# Mutating a minibinder against the flagellar chaperone FliS

The target was the flagellar secretion chaperone FliS: MYGENPYNSYKQNAVFMASKEQLLLMLVDGAVKYTKIARAAILDKNTQKAHRELVRVQDIFTELMVTLDQNAGQWAKDMYKVYDFVRYELSRANIRKDIQVIDNVLPVIEQIKDTWHEADKKSKEERSRYK

The starting design was a 94-residue minibinder: MSRRSRERALVRVQIRMLVSMLREEVEEVLEERAKALENGEDTEELEERLRELKEEAEILARLQEKGDPEEFTPEDIAAIRSLMAQFLAGYLLR

Predicted starting complex, target first:
Amino acid sequence: MYGENPYNSYKQNAVFMASKEQLLLMLVDGAVKYTKIARAAILDKNTQKAHRELVRVQDIFTELMVTLDQNAGQWAKDMYKVYDFVRYELSRANIRKDIQVIDNVLPVIEQIKDTWHEADKKSKEERSRYK
Amino acid sequence: MSRRSRERALVRVQIRMLVSMLREEVEEVLEERAKALENGEDTEELEERLRELKEEAEILARLQEKGDPEEFTPEDIAAIRSLMAQFLAGYLLR
């Protein structure tokens, strides 16, 4: 009989308790990182690695789309469409192993990352003003 | 579609999102002010926020008047990013 008790022996620290903001920032950081790795892999003619990393980035954008609250307003629905566009471009880059498609979409991914980092910083500054 | 055109296309989407986010916050602040007035509570912070939102609306109106993506200056793009971060920070707080 396998031991299956995933009880509280695992850590319930900050890593397990990563806030939704921390998860969001890890996702957008990963999106930039793995897109750059995929780009390098294409230049190195390592199509298997490029495929793995581009699929990983597409999965990151799927997670961003799933966790986005589209009831927050029309802007959230528009942001969902931006995420979907990036995911489509990453799929297209992967099918074609096309570095130009990556170079066109990477600035958009970097902007998404930078904007969420700045939003997180501002939100934490705002919280401290009301302590 | 070129890299520069693709980047400018995102700017137009971001402006549309900013207009939506600004409208939502104006409605929320006005509702909060109405409740504060009904309860005899201080409205100074809410009035200050409405003044800020008015200034931001003026910025967005000027940016919307630009029809050609090539007309967006680095200062315009920085303003768009700053406003996006500000409103998204509000989203994170909720």

The site was a mostly helical face of FliS. Binder helix 1 lay across target W75, M79, V82 and V108, with a salt bridge from binder R16 to target D78. Binder helix 3 followed the target helix from D114 to R127 and reached over to target W75 and the loop at L68 and D69.

Nothing here was measured: the structures were computed, and each change in binding reflects how a prediction judged that mutant's interface. Every mutant was made from, and compared with, the best design at that point, which I call the template.

## Mutant 1: S20->W + L88->K

Binder S20, in helix 1, rested against target W75 and hydrogen-bonded to its backbone, while L88, in helix 3, sat against target W75, M79 and W116. Together, S20->W + L88->K were predicted to hurt binding badly, and the template stayed.

The mutant had no reliable placement on FliS. Tryptophan may have been too bulky for the serine's space, and lysine would have brought a charge into a hydrophobic patch, but the two effects could not be separated.

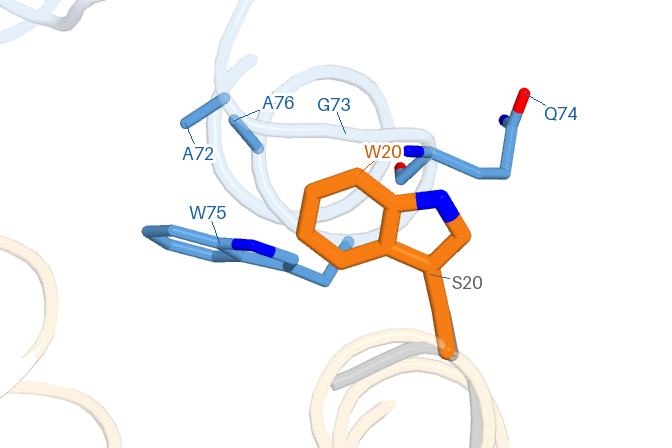
S20->W overlaid on the template's pose near target Q74 and W75, with the old side chain gray, the new one orange and target residues blue. Throughout, dashed lines are the polar contacts of just the one model drawn; the discussion ignores those that don't recur across predictions.

## Mutant 2: L10->V + R81->Q

Binder L10, in helix 1, touched target V82, V108 and Q111, and R81, in helix 3, formed a salt bridge with target D114. The model suggested that L10->V + R81->Q hindered recognition of FliS, so neither was kept.

V10 reached only target V108, and Q81 traded the salt bridge for a hydrogen bond to target T115. Either the thinner packing or the missing charge could have been responsible.

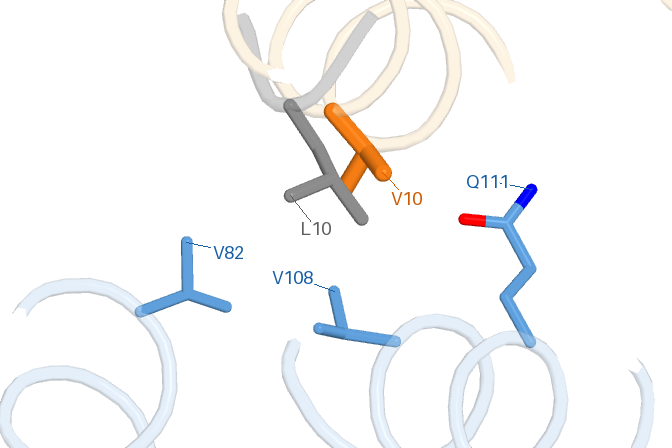
L10->V beside target V82, V108 and Q111.

## Mutant 3: E7->R + V13->K

Both mutations fell in helix 1, where E7 leaned on target P107 and V13 just grazed target V82. The binder's predicted hold became far looser, and the pair was dropped.

No trustworthy pose emerged. Lysine may have been unwelcome beside the nonpolar target V82, or the added positive charge may have disturbed an already arginine-rich helix.

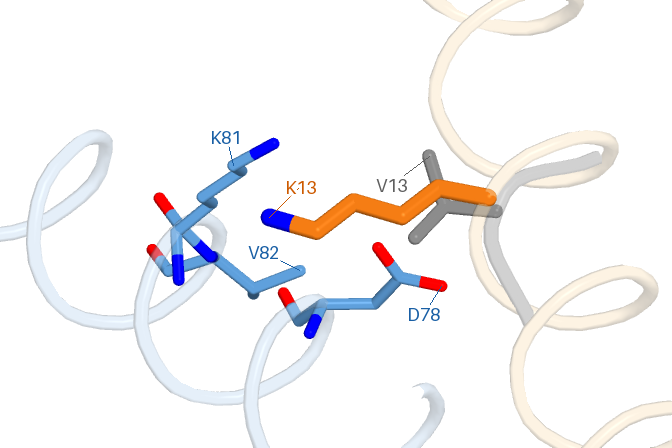
V13->K overlaid on the template's pose, with target D78, K81 and V82.

## Mutant 4: M21->V

Binder M21, in helix 1, lay against target W75. Shortening it to valine was predicted to hurt binding, so methionine stayed.

V21 still touched that tryptophan, and binder F87 now did too, but binder S20 lost both its packing and its hydrogen bond there. I suspect the short, branched side chain changed how the helices settled around the ring.

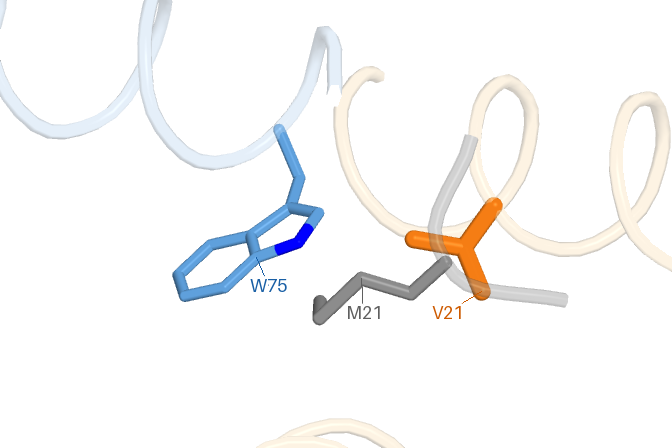
M21->V beside target W75.

## Mutant 5: L10->F

This mutation put an aromatic ring in place of the binder leucine that touched target V82, V108 and Q111. The model suggested that recognition was essentially unaffected, and the template kept leucine.

F10 met the same target residues. The patch apparently had room for a larger hydrophobic side chain, though the ring found no new partner.

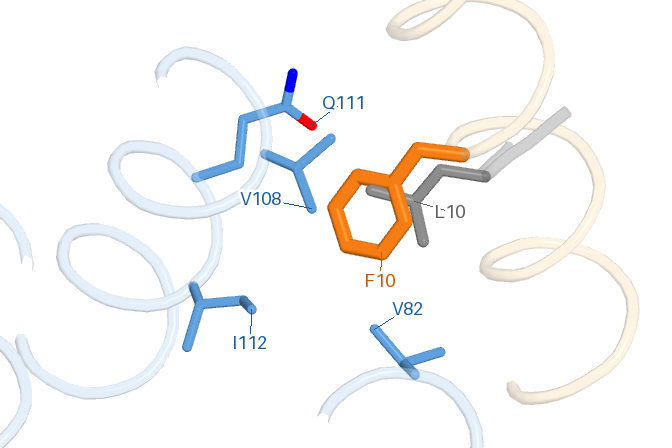
L10->F among target V82, V108, Q111 and I112.

## Mutant 6: L93->N

Binder L93, at the end of helix 3, lay along target S123, E126 and R127. With asparagine there, the computed hold was neither tighter nor looser to any real degree, and the template was unchanged.

N93 hydrogen-bonded to those same residues and still rested on target S123. At this polar edge, the new bonds probably just made up for the lost packing and displaced water.

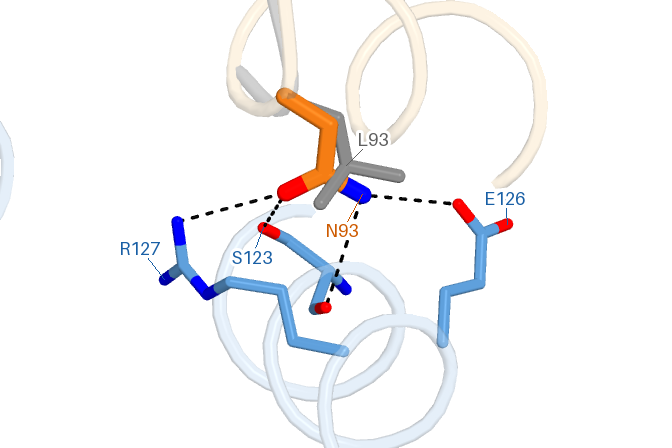
L93->N beside target S123, E126 and R127.

## Mutant 7: R6->T

Binder R6, early in helix 1, rested on target N104. Replacing it with threonine was predicted to help binding, and this mutant became the template.

T6 settled against target F85. Hydrogen bonds involving backbone appeared from binder M1 and R3 to target N104, and from binder L92 to target R127, although binder R81 lost its salt bridge to target D114. The smaller side chain may have let the binder's N-terminus approach FliS more closely.

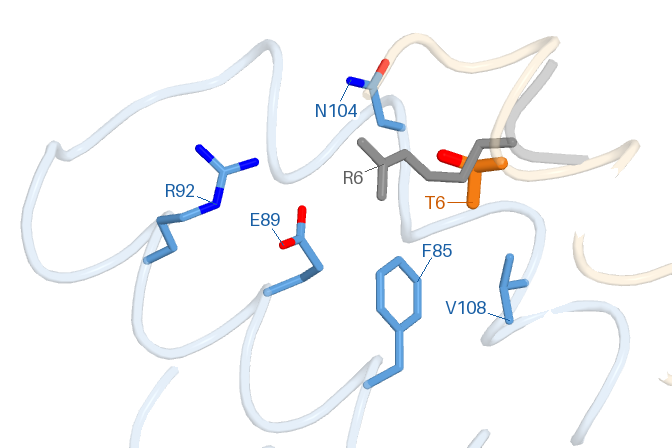
R6->T with target F85, N104 and V108.

## Mutant 8: L10->Q

In the new template, binder L10 touched target V82 and V108. The model suggested that glutamine there greatly hindered recognition, and it was discarded.

The binder could not be placed with any certainty. Glutamine is close to leucine in size, so the likely trouble was polarity: valine side chains offer an amide no hydrogen-bond partner.

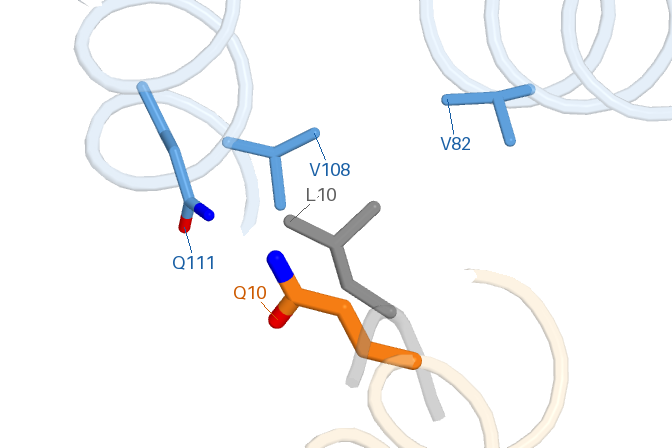
L10->Q overlaid on the template's pose, with target V82, V108 and Q111.

## Mutant 9: Q14->H

Binder Q14, in helix 1, hydrogen-bonded to target Q111. With histidine in its place, the predicted hold was far looser, so glutamine stayed.

H14 only brushed target Q111. Histidine can form hydrogen bonds, but its rigid ring probably could not match the reach and angle of the flexible amide.

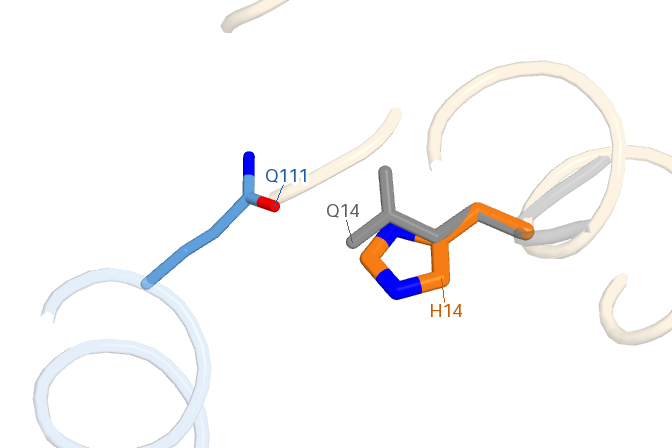
Q14->H beside target Q111.

## Mutant 10: Q14->I

Here the same binder glutamine, with its bond to target Q111, gave way to a hydrophobic residue. Q14->I was predicted to hurt binding severely and was not kept.

I14 made no consistent contact with FliS. Along binder helix 1, R3 and S20 lost their hydrogen bonds and T6 left target F85, while in helix 3, M84 and A85 picked up target T115 and A119, respectively. That pattern suggested Q14 helped seat helix 1 in this template.

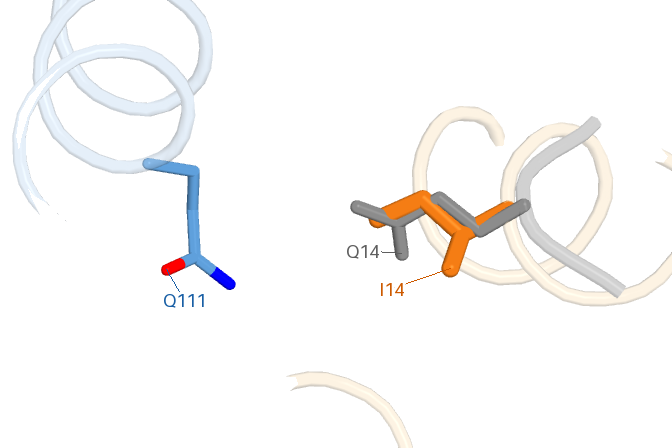
Q14->I beside target Q111.

## Mutant 11: E24->Q + A85->V

Binder E24, in helix 1, skimmed target A72 through W75, and A85, in helix 3, touched target E118 and K122. The model suggested that E24->Q + A85->V enhanced recognition, and both joined T6 in the template.

Q24 hydrogen-bonded to the backbone of target A72. V85 kept alanine's partners, and neighbouring binder Q86 gained contact with target K122. An amide can donate a hydrogen bond where a carboxylate cannot, and valine offers more packing surface, so either or both may have contributed.

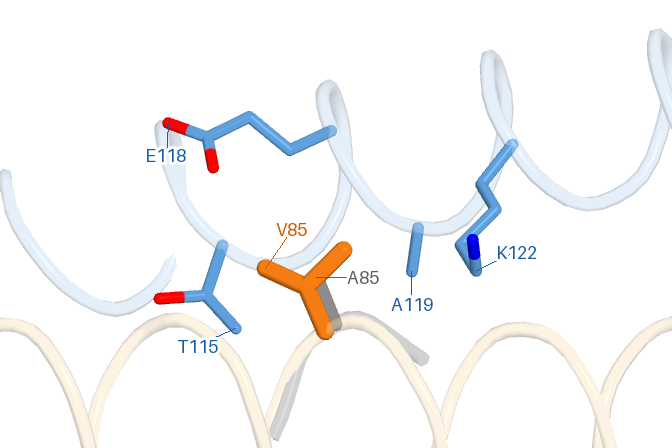
A85->V among target T115, E118, A119 and K122.

## Mutant 12: L10->F

Phenylalanine was now placed in the template carrying T6, Q24 and V85, where L10 touched target V82 and V108. The predicted hold was tighter, and F10 was carried forward.

The ring kept both valines and added target Q111, while binder R81 gained a hydrogen bond to target T115. In the starting design leucine had already reached target Q111, which may explain why the same mutation made little difference then. Here the ring plausibly filled space that leucine no longer covered.

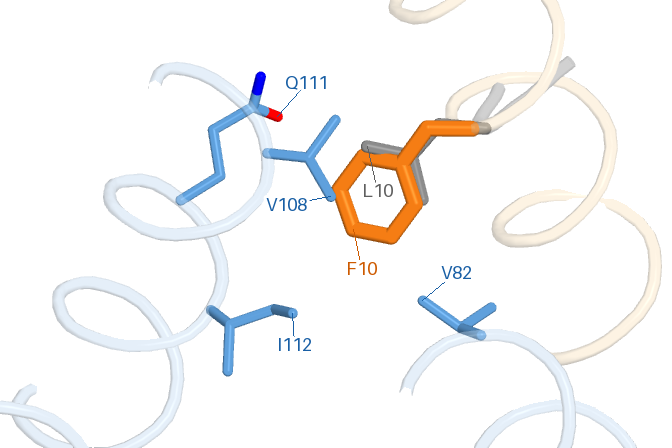
L10->F with target V82, V108, Q111 and I112.

## Mutant 13: A89->D

Binder A89, in helix 3, nestled against target A119, K122 and S123. Aspartate there was predicted to hurt binding badly, and alanine stayed.

D89 hydrogen-bonded to the backbone of target S123, but lost target A119 and sat near the negative charge of target E126. Binder R81, Q86 and Y91 also lost contacts with target T115, K122 and L68, respectively. Charge repulsion, perhaps with the extra bulk, probably shifted helix 3.

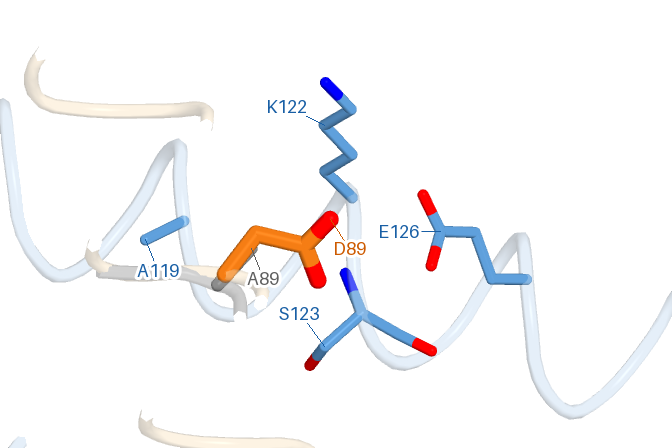
A89->D among target A119, K122, S123 and E126.

## Mutant 14: Y91->R

Binder Y91, in helix 3, lay among target L68, D69, A72, W75 and W116, hydrogen-bonding to the D69 backbone. The model suggested that arginine hindered recognition, so the template kept tyrosine.

Of those partners, R91 retained only W75, although binder R81 gained some packing against target D114. The pocket seemed to suit a flat ring with a polar tip better than a flexible, charged chain.

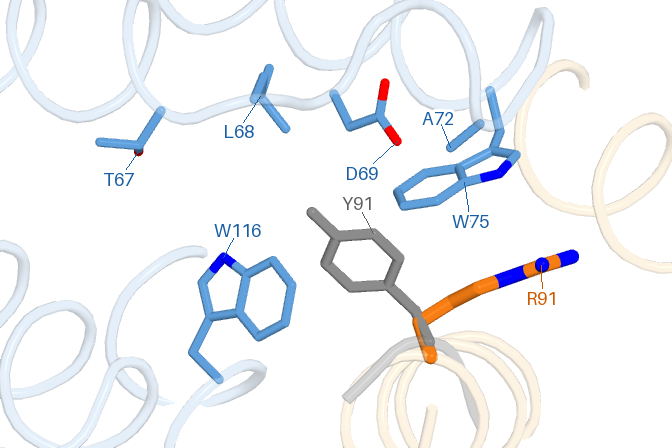
Y91->R with target L68, D69, A72, W75 and W116.

## Mutant 15: A89->S

This mutation added just a hydroxyl to the binder alanine facing target A119, K122 and S123. The computed hold was about the same, and the template kept alanine.

S89 preserved all of those contacts. Set beside the aspartate result, this suggested that the position tolerated some polarity if the side chain stayed small and uncharged.

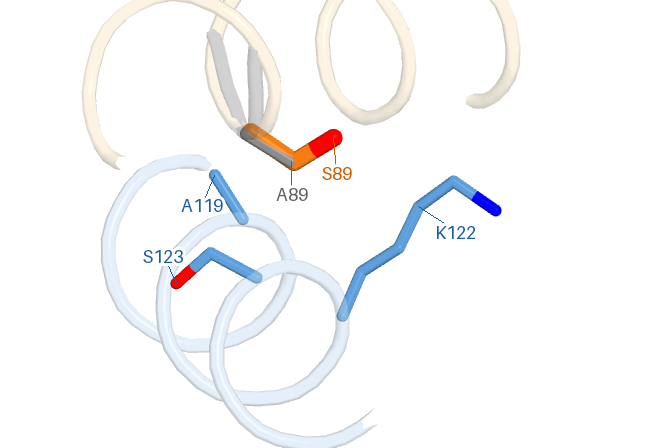
A89->S beside target A119, K122 and S123.

## Mutant 16: T6->R + F10->L

Binder T6 touched target F85 and N104, and F10 touched target V82, V108 and Q111. Returning both to their starting residues, with Q24 and V85 still in place, was predicted to hurt binding greatly. The template stood.

R6 found no stable partner, and L10 missed target V82. Binder R3 came away from target N104 and binder E7 from target P107, although binder Q14 regained its bond to target Q111. The start of helix 1 appeared to have loosened, consistent with the earlier single mutations, but the loss could not be divided between the two positions.

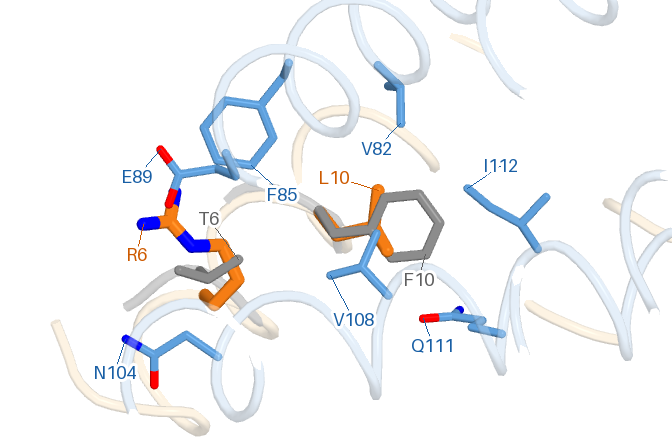
T6->R + F10->L with target V82, F85, N104, V108 and Q111.

## The best design and what FliS wants from a binder

The best design was mutant 12: MSRRSTERAFVRVQIRMLVSMLRQEVEEVLEERAKALENGEDTEELEERLRELKEEAEILARLQEKGDPEEFTPEDIAAIRSLMVQFLAGYLLR

It carried R6->T + L10->F + E24->Q + A85->V. Its predicted binding was far better than the starting design's, and its interface was modelled with confidence.

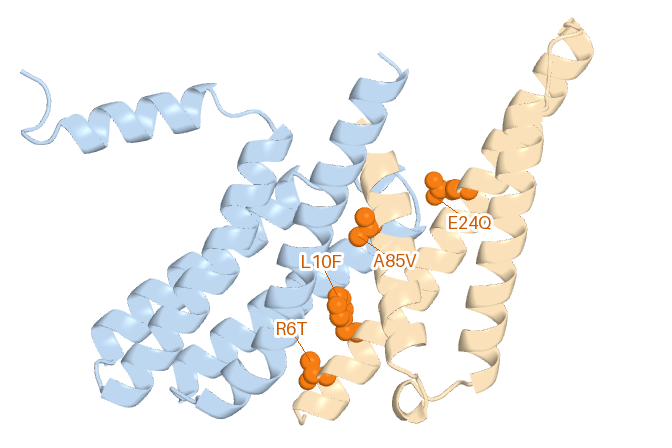
The whole final complex, with FliS pale blue, the binder pale orange and the side chains that differ from the start as orange spheres.

On binder helix 1, the predictions favored a large hydrophobic residue at position 10, over target V82 and V108. Phenylalanine matched or beat leucine depending on the template, and glutamine fared very poorly. They preferred threonine to arginine at 6, beside target F85, and methionine to valine at 21, against target W75. Glutamine at 14 did far better than histidine or isoleucine, although its hydrogen bond to target Q111 did not persist in the best design.

On binder helix 3, they favored tyrosine at 91, between the target's D69 loop and its tryptophans, and a small neutral residue at 89. Position 93 accepted either leucine or asparagine. Binder Q24 and V85 were favored as a pair, and the case for keeping S20 and L88 against target W75 likewise rested on a double mutant. Binder R16, M17 and L92 supplied a salt bridge and hydrophobic packing, but were never varied.

Overall, the predictions favored close hydrophobic cover of target W75, V82, V108 and W116, with hydrogen bonds around it. They argued against charged or polar replacements for the side chains providing that cover, and against a negative charge next to target E126.